# Mutating an antibody Fv against Pseudomonas thioredoxin 1

The target was thioredoxin 1 from an unclassified Pseudomonas, a member of a family of small redox proteins. The site spanned helical residues from Gln39 to Glu47 and from Thr94 to Ala105, along with neighboring loop residues including Tyr48, Gln50, Ser92 and His93.

Target sequence: MQTAYQPETFDHDTLLHDSGLLLMEFGTNWCVHCQAARQYLLPVLAEYPQVRHLQIEDGPGRRLGRAYKVKLWPTMVFLRDGQEVARLVRPSHTGLIEEAFEQLAGQG

Starting Fv: VH: EVQLVESGGGLIQPGGSLRLSCVVSGFTFSLPAPSWIRQAPGKGLEWVSVIRRDGRINYADSVKGRFTISRDSSQNTLYLQMNSLRAEDTAVYYCARLHTLNHAWGQGTLVTVSS VL: DIQMTQSPSPLSASVGDRVTITCQASQDVLLALNWYQQKPGKAPKLLIHDAFNLYAGVPSRFSGSGSGTDFTFTISSLQPEDIATYYCQQRFRSKRTFGGGTKVEIK

Computed backbone of the complex, before any changes:
Amino acid sequence: MQTAYQPETFDHDTLLHDSGLLLMEFGTNWCVHCQAARQYLLPVLAEYPQVRHLQIEDGPGRRLGRAYKVKLWPTMVFLRDGQEVARLVRPSHTGLIEEAFEQLAGQG
Amino acid sequence: EVQLVESGGGLIQPGGSLRLSCVVSGFTFSLPAPSWIRQAPGKGLEWVSVIRRDGRINYADSVKGRFTISRDSSQNTLYLQMNSLRAEDTAVYYCARLHTLNHAWGQGTLVTVSS
Amino acid sequence: DIQMTQSPSPLSASVGDRVTITCQASQDVLLALNWYQQKPGKAPKLLIHDAFNLYAGVPSRFSGSGSGTDFTFTISSLQPEDIATYYCQQRFRSKRTFGGGTKVEIK
């Protein structure tokens, strides 16, 4: 499990051809809101080992942050086979996060 | 609003079997992932089992191997098949959606295991 | 499994008193801790989720605090309608274990 935000190593077009279940979390290592949201995310994330979790550094000049129109940190984007199915901005309780994971990993 | 209605409780002898049902209504397309929770007379709450939307299942150790949770999404129904029943399984069984945004409990159905 | 230990049990207090109930988890559950109220003959009601967030419609005299393994539930001024049994529950793992309960009674 990634524990620090990193610069992106791929572009938006690469993501459109990706398969599987992905949570992209945009933010920075210095973001207080990012640290706060982690306490709500981790219990839920632990129950979904099939979901890849990437922490993508955002800021001036970051292409992925612009492509997904990230404005506040953290922004959590949930992708199924490259397509966004849910999004959370500064989530403050596990119920919102659980619902997003259910949408991402749901059978219907 | 989401509503949950349990049924199937009754009196059964030790070693017997019983199937509980929970019908879920007042929700949109997909069945939520409710849990079974029980409460023995005069005792506290005990979580029993869950089946998640993605099909993953968990059981309390006290019922593992004897109880089977399942669902029928076409009927919006959750089931609990209880086999090899023991006196300590006597309880009110609740079906509950333990979700912080849309929290709901059924009224409960009583299962009594007695000779 | 994660064991949840509540205290005190039972608890007697007067109307208007500040009531405090504690819950200890056998391992770190972060903020994944809920508090429920149950009155006789009724299904439990969620009061507090994620350690300190009030569920919709819950009066502000109820509050929660803590993280990790040690959690506290408080009624700032006990009312007669608050006579009930209170349970904590961890949501850190799929096995959503409950505490043993604390019955609150009026002196």

Residues are numbered sequentially along each chain, without an antibody numbering scheme. Those labeled heavy or light belong to the Fv, and all others to the target. Every structure and binding effect described here came from computation, not measurement. Each mutant was made from the best design so far, called the working design, and compared with it.

## Heavy T100F

Heavy Thr100, in CDR-H3, hydrogen-bonded to His93 and the backbone of Gly95. With phenylalanine in its place, predicted affinity was lowered. The mutant could not be placed reliably on the target. Phenylalanine lacks a hydroxyl, and its ring may have been too large to sit so near the target backbone.

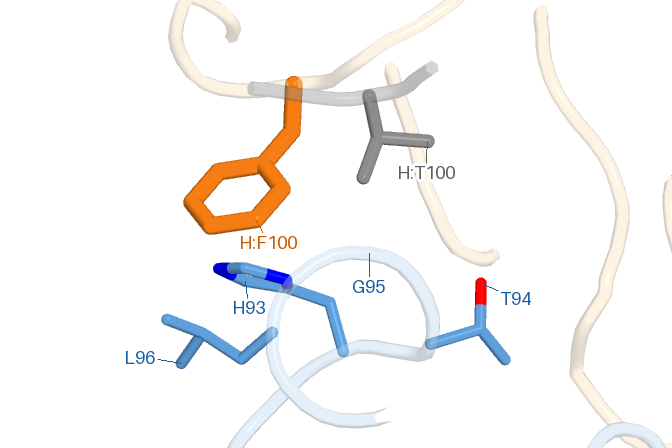
Heavy T100F near His93, Thr94 and Gly95, with the old side chain gray, the new one orange and target residues blue. Here and below, any dashes link polar atoms that lie close in one sampled model; the text follows the consensus of the predictions, so the two can differ.

## Light F92H

Light Phe92, in CDR-L3, rested against Pro43. The sequence containing F92H was predicted to bind more loosely. Its bound position was uncertain, but the more polar histidine ring was plausibly a poorer partner for the nonpolar proline.

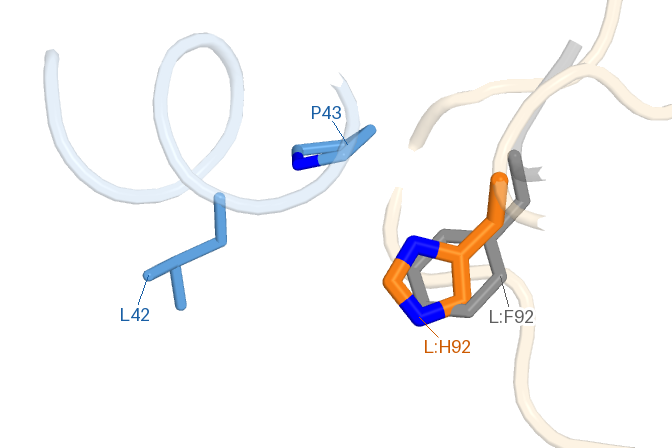
Light F92H beside Leu42 and Pro43.

## Light L31A

Light Leu31, in CDR-L1, lay against Gln39 and Tyr40. The modelled complex with L31A was less tight than that of the working design. No dependable arrangement emerged, though alanine's methyl group was probably too small to cover these residues.

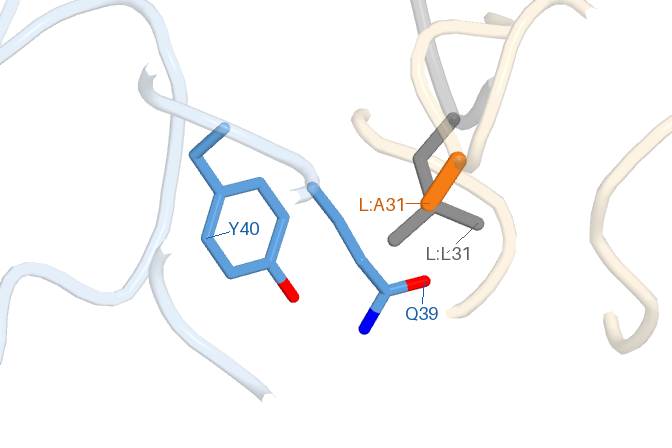
Light L31A beside Gln39 and Tyr40.

## Light N53H

Light Asn53, in CDR-L2, only grazed Tyr40 and Ser92. As a result of N53H, predicted affinity was gained, and this mutant became the working design. The histidine hydrogen-bonded to the Ser92 backbone, while heavy His99 lost its bond to the Gly95 backbone. The larger polar side chain apparently bridged a gap that asparagine had left open.

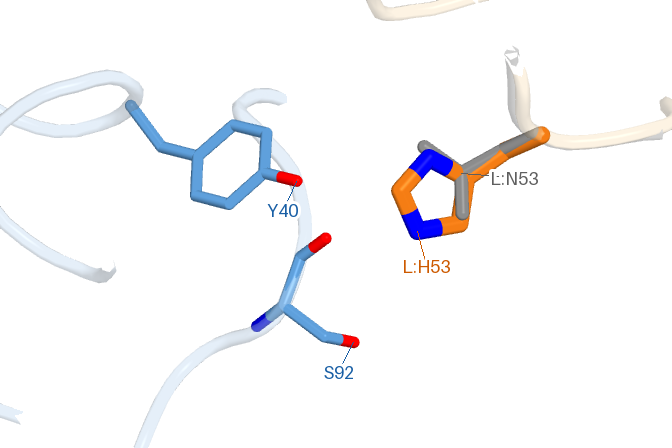
Light N53H beside Tyr40 and Ser92.

## Heavy T100F on the light N53H background

In the new working design, heavy Thr100 still hydrogen-bonded to the Gly95 backbone. When phenylalanine was introduced here, computed affinity fell sharply. Again the complex had no trustworthy geometry, consistent with a shortage of room for the ring.

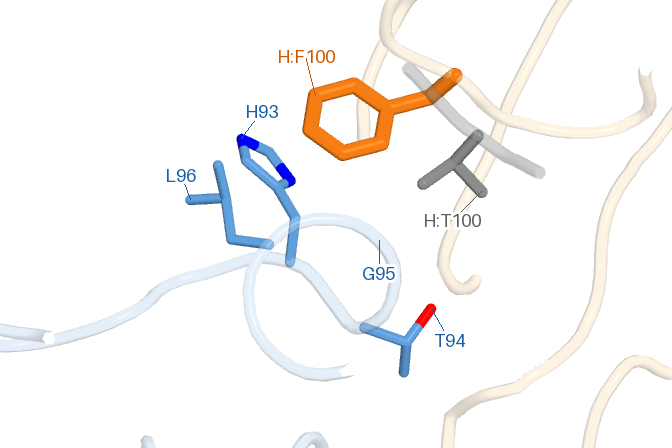
Heavy T100F near His93, Thr94, Gly95 and Leu96.

## Light D50S

Light Asp50, in CDR-L2, contacted Tyr40, His93 and Thr94, hydrogen-bonding to both the side chain and backbone of Thr94. The sequence containing D50S was expected to bind more loosely. Serine kept those bonds and the Tyr40 contact, but no longer packed against His93 or Thr94. Contacts elsewhere were both gained and lost. Hydrogen bonding to Thr94 alone seemed insufficient, so aspartate's shape or charge probably mattered too.

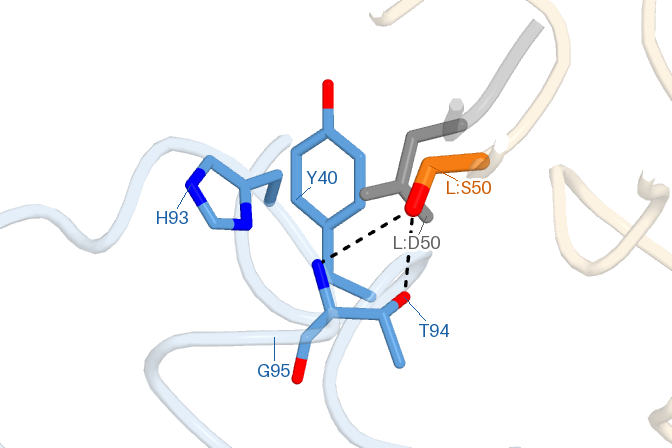
Light D50S among Tyr40, His93 and Thr94.

## Heavy T100S

T100S removed a methyl group from heavy Thr100, the residue bonded to the Gly95 backbone. The modelled complex was about as tight as before, and threonine was retained. Serine hydrogen-bonded to Thr94 instead. Together with the phenylalanine results, this suggested that a small hydroxyl-bearing residue suited the position, with the methyl dispensable.

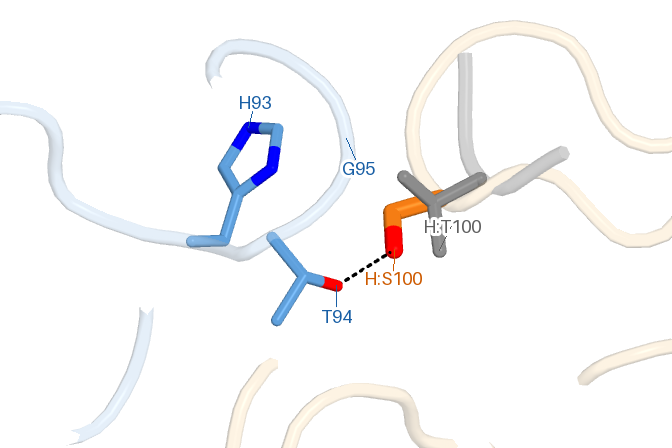
Heavy T100S near His93, Thr94 and Gly95.

## Heavy L101V

Heavy Leu101, in CDR-H3, lay across His93, Gly95 and Leu96. With L101V, predicted affinity was lost. The mutant's placement was unresolved. Valine is shorter and branches nearer the backbone, so it may have failed to reach this surface.

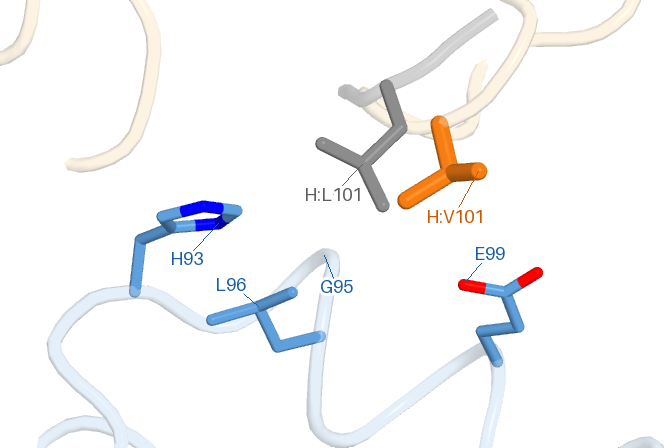
Heavy L101V near His93, Gly95 and Leu96.

## Light L30P

Light Leu30, in CDR-L1, touched Gln39, Leu42 and Pro43. Substituting proline lowered the computed affinity, and only the Gln39 contact survived. The heavy chain also shifted, gaining contacts at Tyr48 and Pro49 but losing bonds to Glu47. Proline restricts the backbone, and it may have altered the loop enough to change how the whole Fv sat.

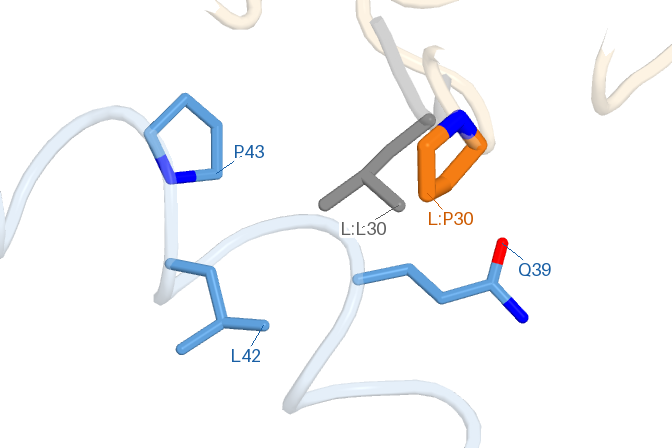
Light L30P beside Gln39, Leu42 and Pro43.

## Light R91H

Light Arg91, in CDR-L3, formed a salt bridge with Glu98. The sequence containing R91H was predicted to bind about as tightly, so arginine stayed. Histidine gave up the bridge and leaned on Thr94, to which heavy Thr100 gained a hydrogen bond. These contacts may have compensated, making the salt bridge replaceable.

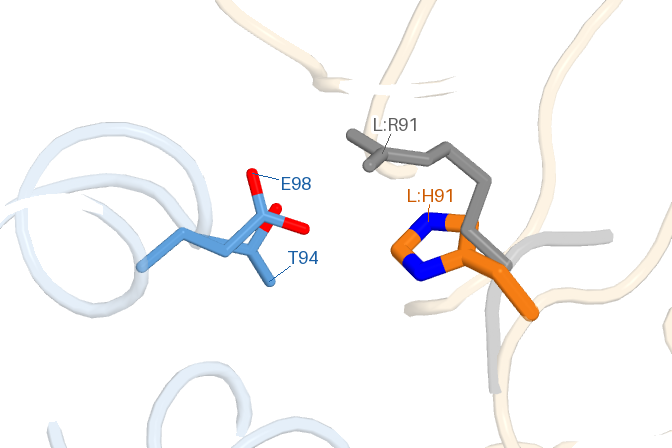
Light R91H near Thr94 and Glu98.

## Light D50N

D50N exchanged the carboxylate of light Asp50, which bonded to Thr94 beside Tyr40 and His93, for an amide. The modelled complex was far less tight, and no reliable bound structure was obtained. Asparagine is nearly the same size as aspartate, so the likely cause was the lost charge or the replacement of a hydrogen-bond acceptor with a donor. Serine was also neutral but cost less, perhaps because its small hydroxyl could still accept bonds from Thr94.

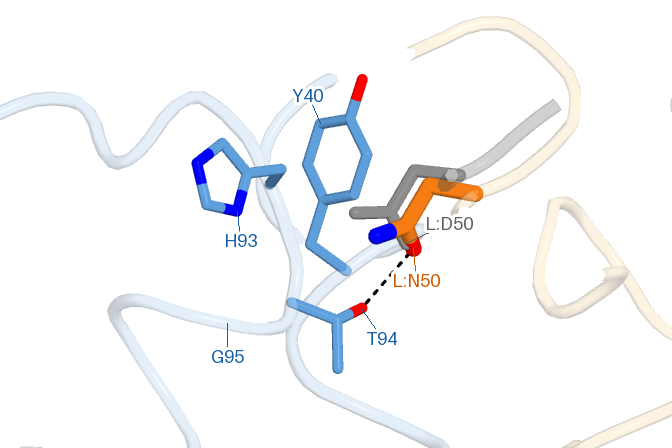
Light D50N among Tyr40, His93 and Thr94.

## Light S94E

Light Ser94, in CDR-L3, hydrogen-bonded through its backbone to Glu47. With S94E, predicted affinity was essentially neither gained nor lost, and the mutation was not kept. The glutamate made no persistent target contact. Heavy Thr100 picked up contacts with Thr94, Gly95 and Glu98, while heavy Leu101 left Leu96. Light position 94 appeared to be peripheral.

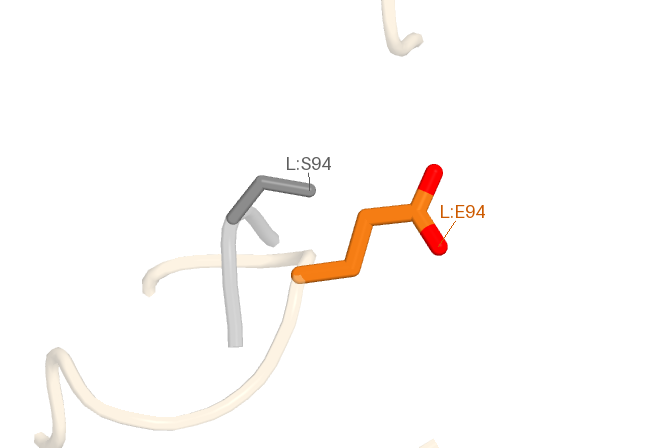
Light S94E, with the old binder laid onto the new pose and no target residue close enough to be drawn.

## Heavy R52Y

Heavy Arg52, in CDR-H2, lay against Glu47 and formed a salt bridge with it. With tyrosine there, predicted affinity rose greatly, and the mutant became the working design. Tyrosine kept the packing without the bridge. Heavy Thr100 gained contacts with Thr94, Gly95 and Glu98, and light Ser94 lost its bond to Glu47.

Those same heavy Thr100 contacts had appeared with light S94E without benefit, so the contacts did not explain the size of the gain. Possibly a rigid ring fitted better than a flexible arginine, whose charge is costly to strip of water.

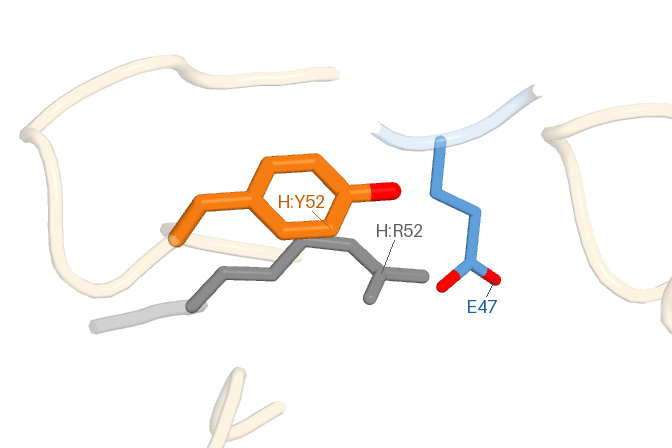
Heavy R52Y beside Glu47.

## Heavy H99R

Heavy His99, in CDR-H3, packed against Glu98 and Glu99. The sequence containing H99R was predicted to bind more tightly and became the working design. Arginine kept the Glu98 contact, formed salt bridges with Glu47 and Glu102, and hydrogen-bonded to Tyr48. Heavy Arg53 and heavy Arg97 gained bridges to Glu102 and Glu99, respectively, while heavy Leu101 left His93. The longer side chain probably helped by reaching farther across this acidic patch, although the mutant did not separate size from charge.

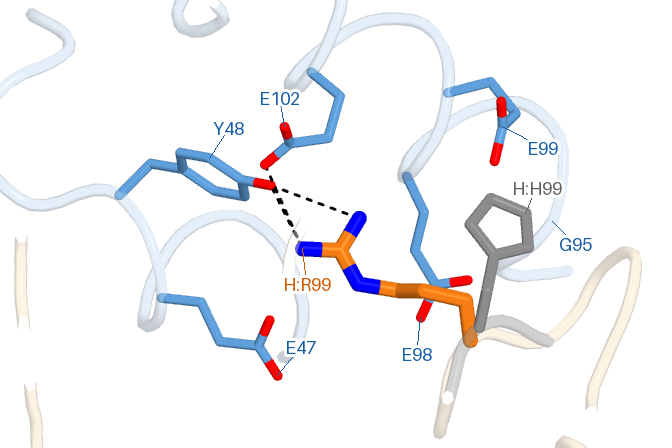
Heavy H99R among Glu47, Tyr48, Glu98, Glu99 and Glu102.

## Light L30R

Light Leu30 still touched Gln39, Leu42 and Pro43. The modelled complex with L30R was about as tight as the working design's, and leucine remained. Arginine contacted only Gln39, adding a hydrogen bond to it, and some contacts elsewhere lapsed, including the bridge from heavy Arg99 to Glu102. Proline had also left Leu42 and Pro43, so arginine's better showing may have reflected its new bond or its freer backbone.

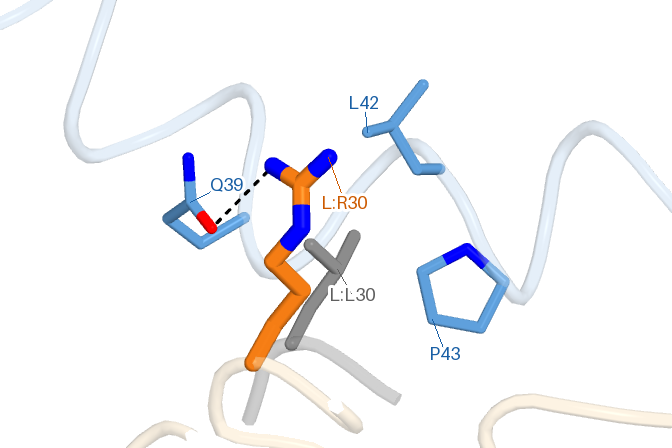
Light L30R beside Gln39, Leu42 and Pro43.

## Heavy R99F

Heavy Arg99 bridged to Glu47 and Glu102, bonded to Tyr48 and touched Glu98. With R99F, computed affinity was little changed, and arginine was kept. Phenylalanine packed against Glu98 and Glu102, and heavy Arg53 lost its bridge to Glu102. Positive charge at heavy position 99 thus seemed optional. Arginine and phenylalanine both reached Glu102, which histidine had not, pointing to size as their shared advantage.

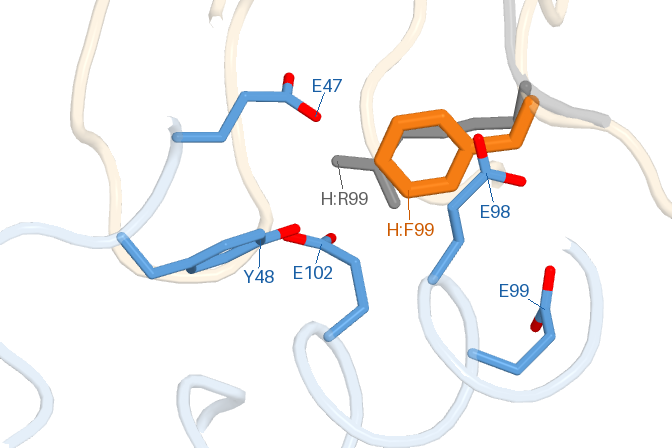
Heavy R99F among Glu47, Tyr48, Glu98 and Glu102.

## Light R91G

Light Arg91 now formed salt bridges with both Glu47 and Glu98. Replacing it with glycine lowered the predicted affinity. Glycine only brushed Pro43, and the bonds from heavy Arg97 to Glu99 and from heavy Thr100 to Glu98 disappeared. Since histidine had been tolerated on an earlier background, the loss probably reflected an empty space or a loosened loop more than the missing charge.

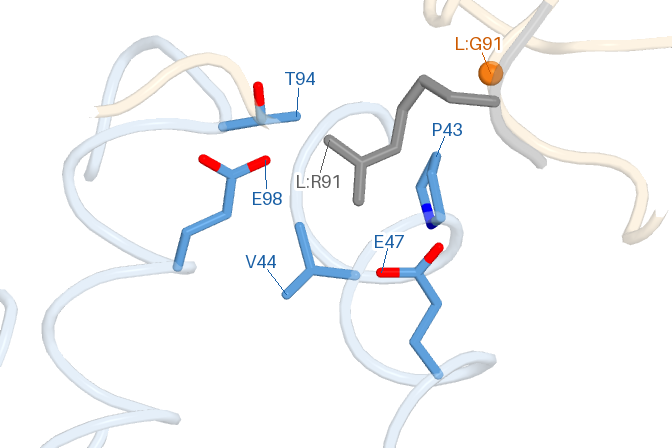
Light R91G near Pro43, Glu47, Thr94 and Glu98.

## Light L31V

Light Leu31 still lay against Gln39 and Tyr40. The sequence containing L31V was predicted to bind with much the same tightness, and leucine was retained. Valine preserved both contacts. Given the earlier loss with alanine, a branched nonpolar side chain appeared to supply enough bulk.

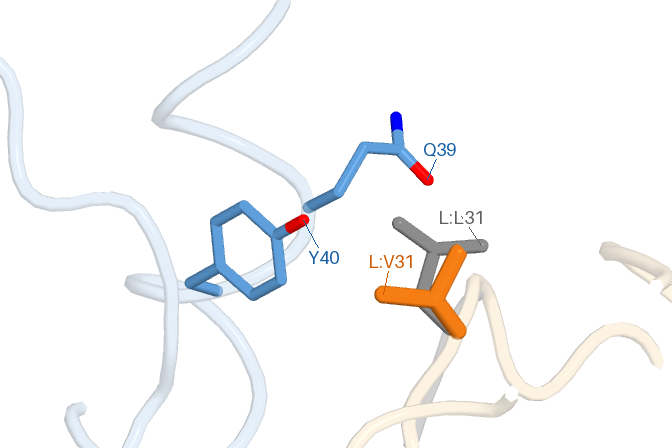
Light L31V beside Gln39 and Tyr40.

## The resulting design and the target's preferences

The best design carried light N53H, heavy R52Y and heavy H99R. It was predicted to bind far more tightly than the starting Fv, and its interface was modelled with confidence.

Final Fv: VH: EVQLVESGGGLIQPGGSLRLSCVVSGFTFSLPAPSWIRQAPGKGLEWVSVIYRDGRINYADSVKGRFTISRDSSQNTLYLQMNSLRAEDTAVYYCARLRTLNHAWGQGTLVTVSS VL: DIQMTQSPSPLSASVGDRVTITCQASQDVLLALNWYQQKPGKAPKLLIHDAFHLYAGVPSRFSGSGSGTDFTFTISSLQPEDIATYYCQQRFRSKRTFGGGTKVEIK

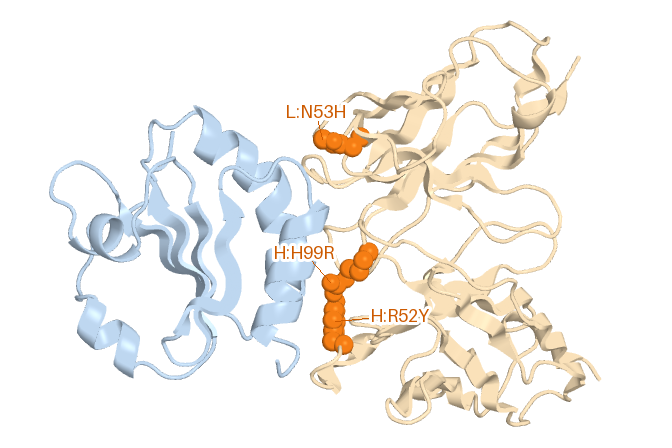
The whole final complex, with the target pale blue, the binder pale orange and the side chains that differ from the start as orange spheres.

Along Gln39 to Pro43, the predictions favored nonpolar cover from phenylalanine at light 92 and leucine or valine at light 31. Light 30 accepted leucine or arginine. Around Ser92 to Gly95, they favored aspartate at light 50, histidine at light 53, a small hydroxyl-bearing residue at heavy 100 and leucine at heavy 101.

At the acidic patch of Glu47, Glu98 and Glu102, the predictions favored substantial side chains, whether or not they were charged: tyrosine at heavy 52, arginine or phenylalanine at heavy 99, and arginine or histidine at light 91. A salt bridge was not automatically the best way to meet a glutamate.

The predictions disfavored asparagine or serine at light 50, a bulky ring at heavy 100, proline at light 30 and histidine at light 92. They also disfavored trimming light 31 to alanine, light 91 to glycine or heavy 101 to valine.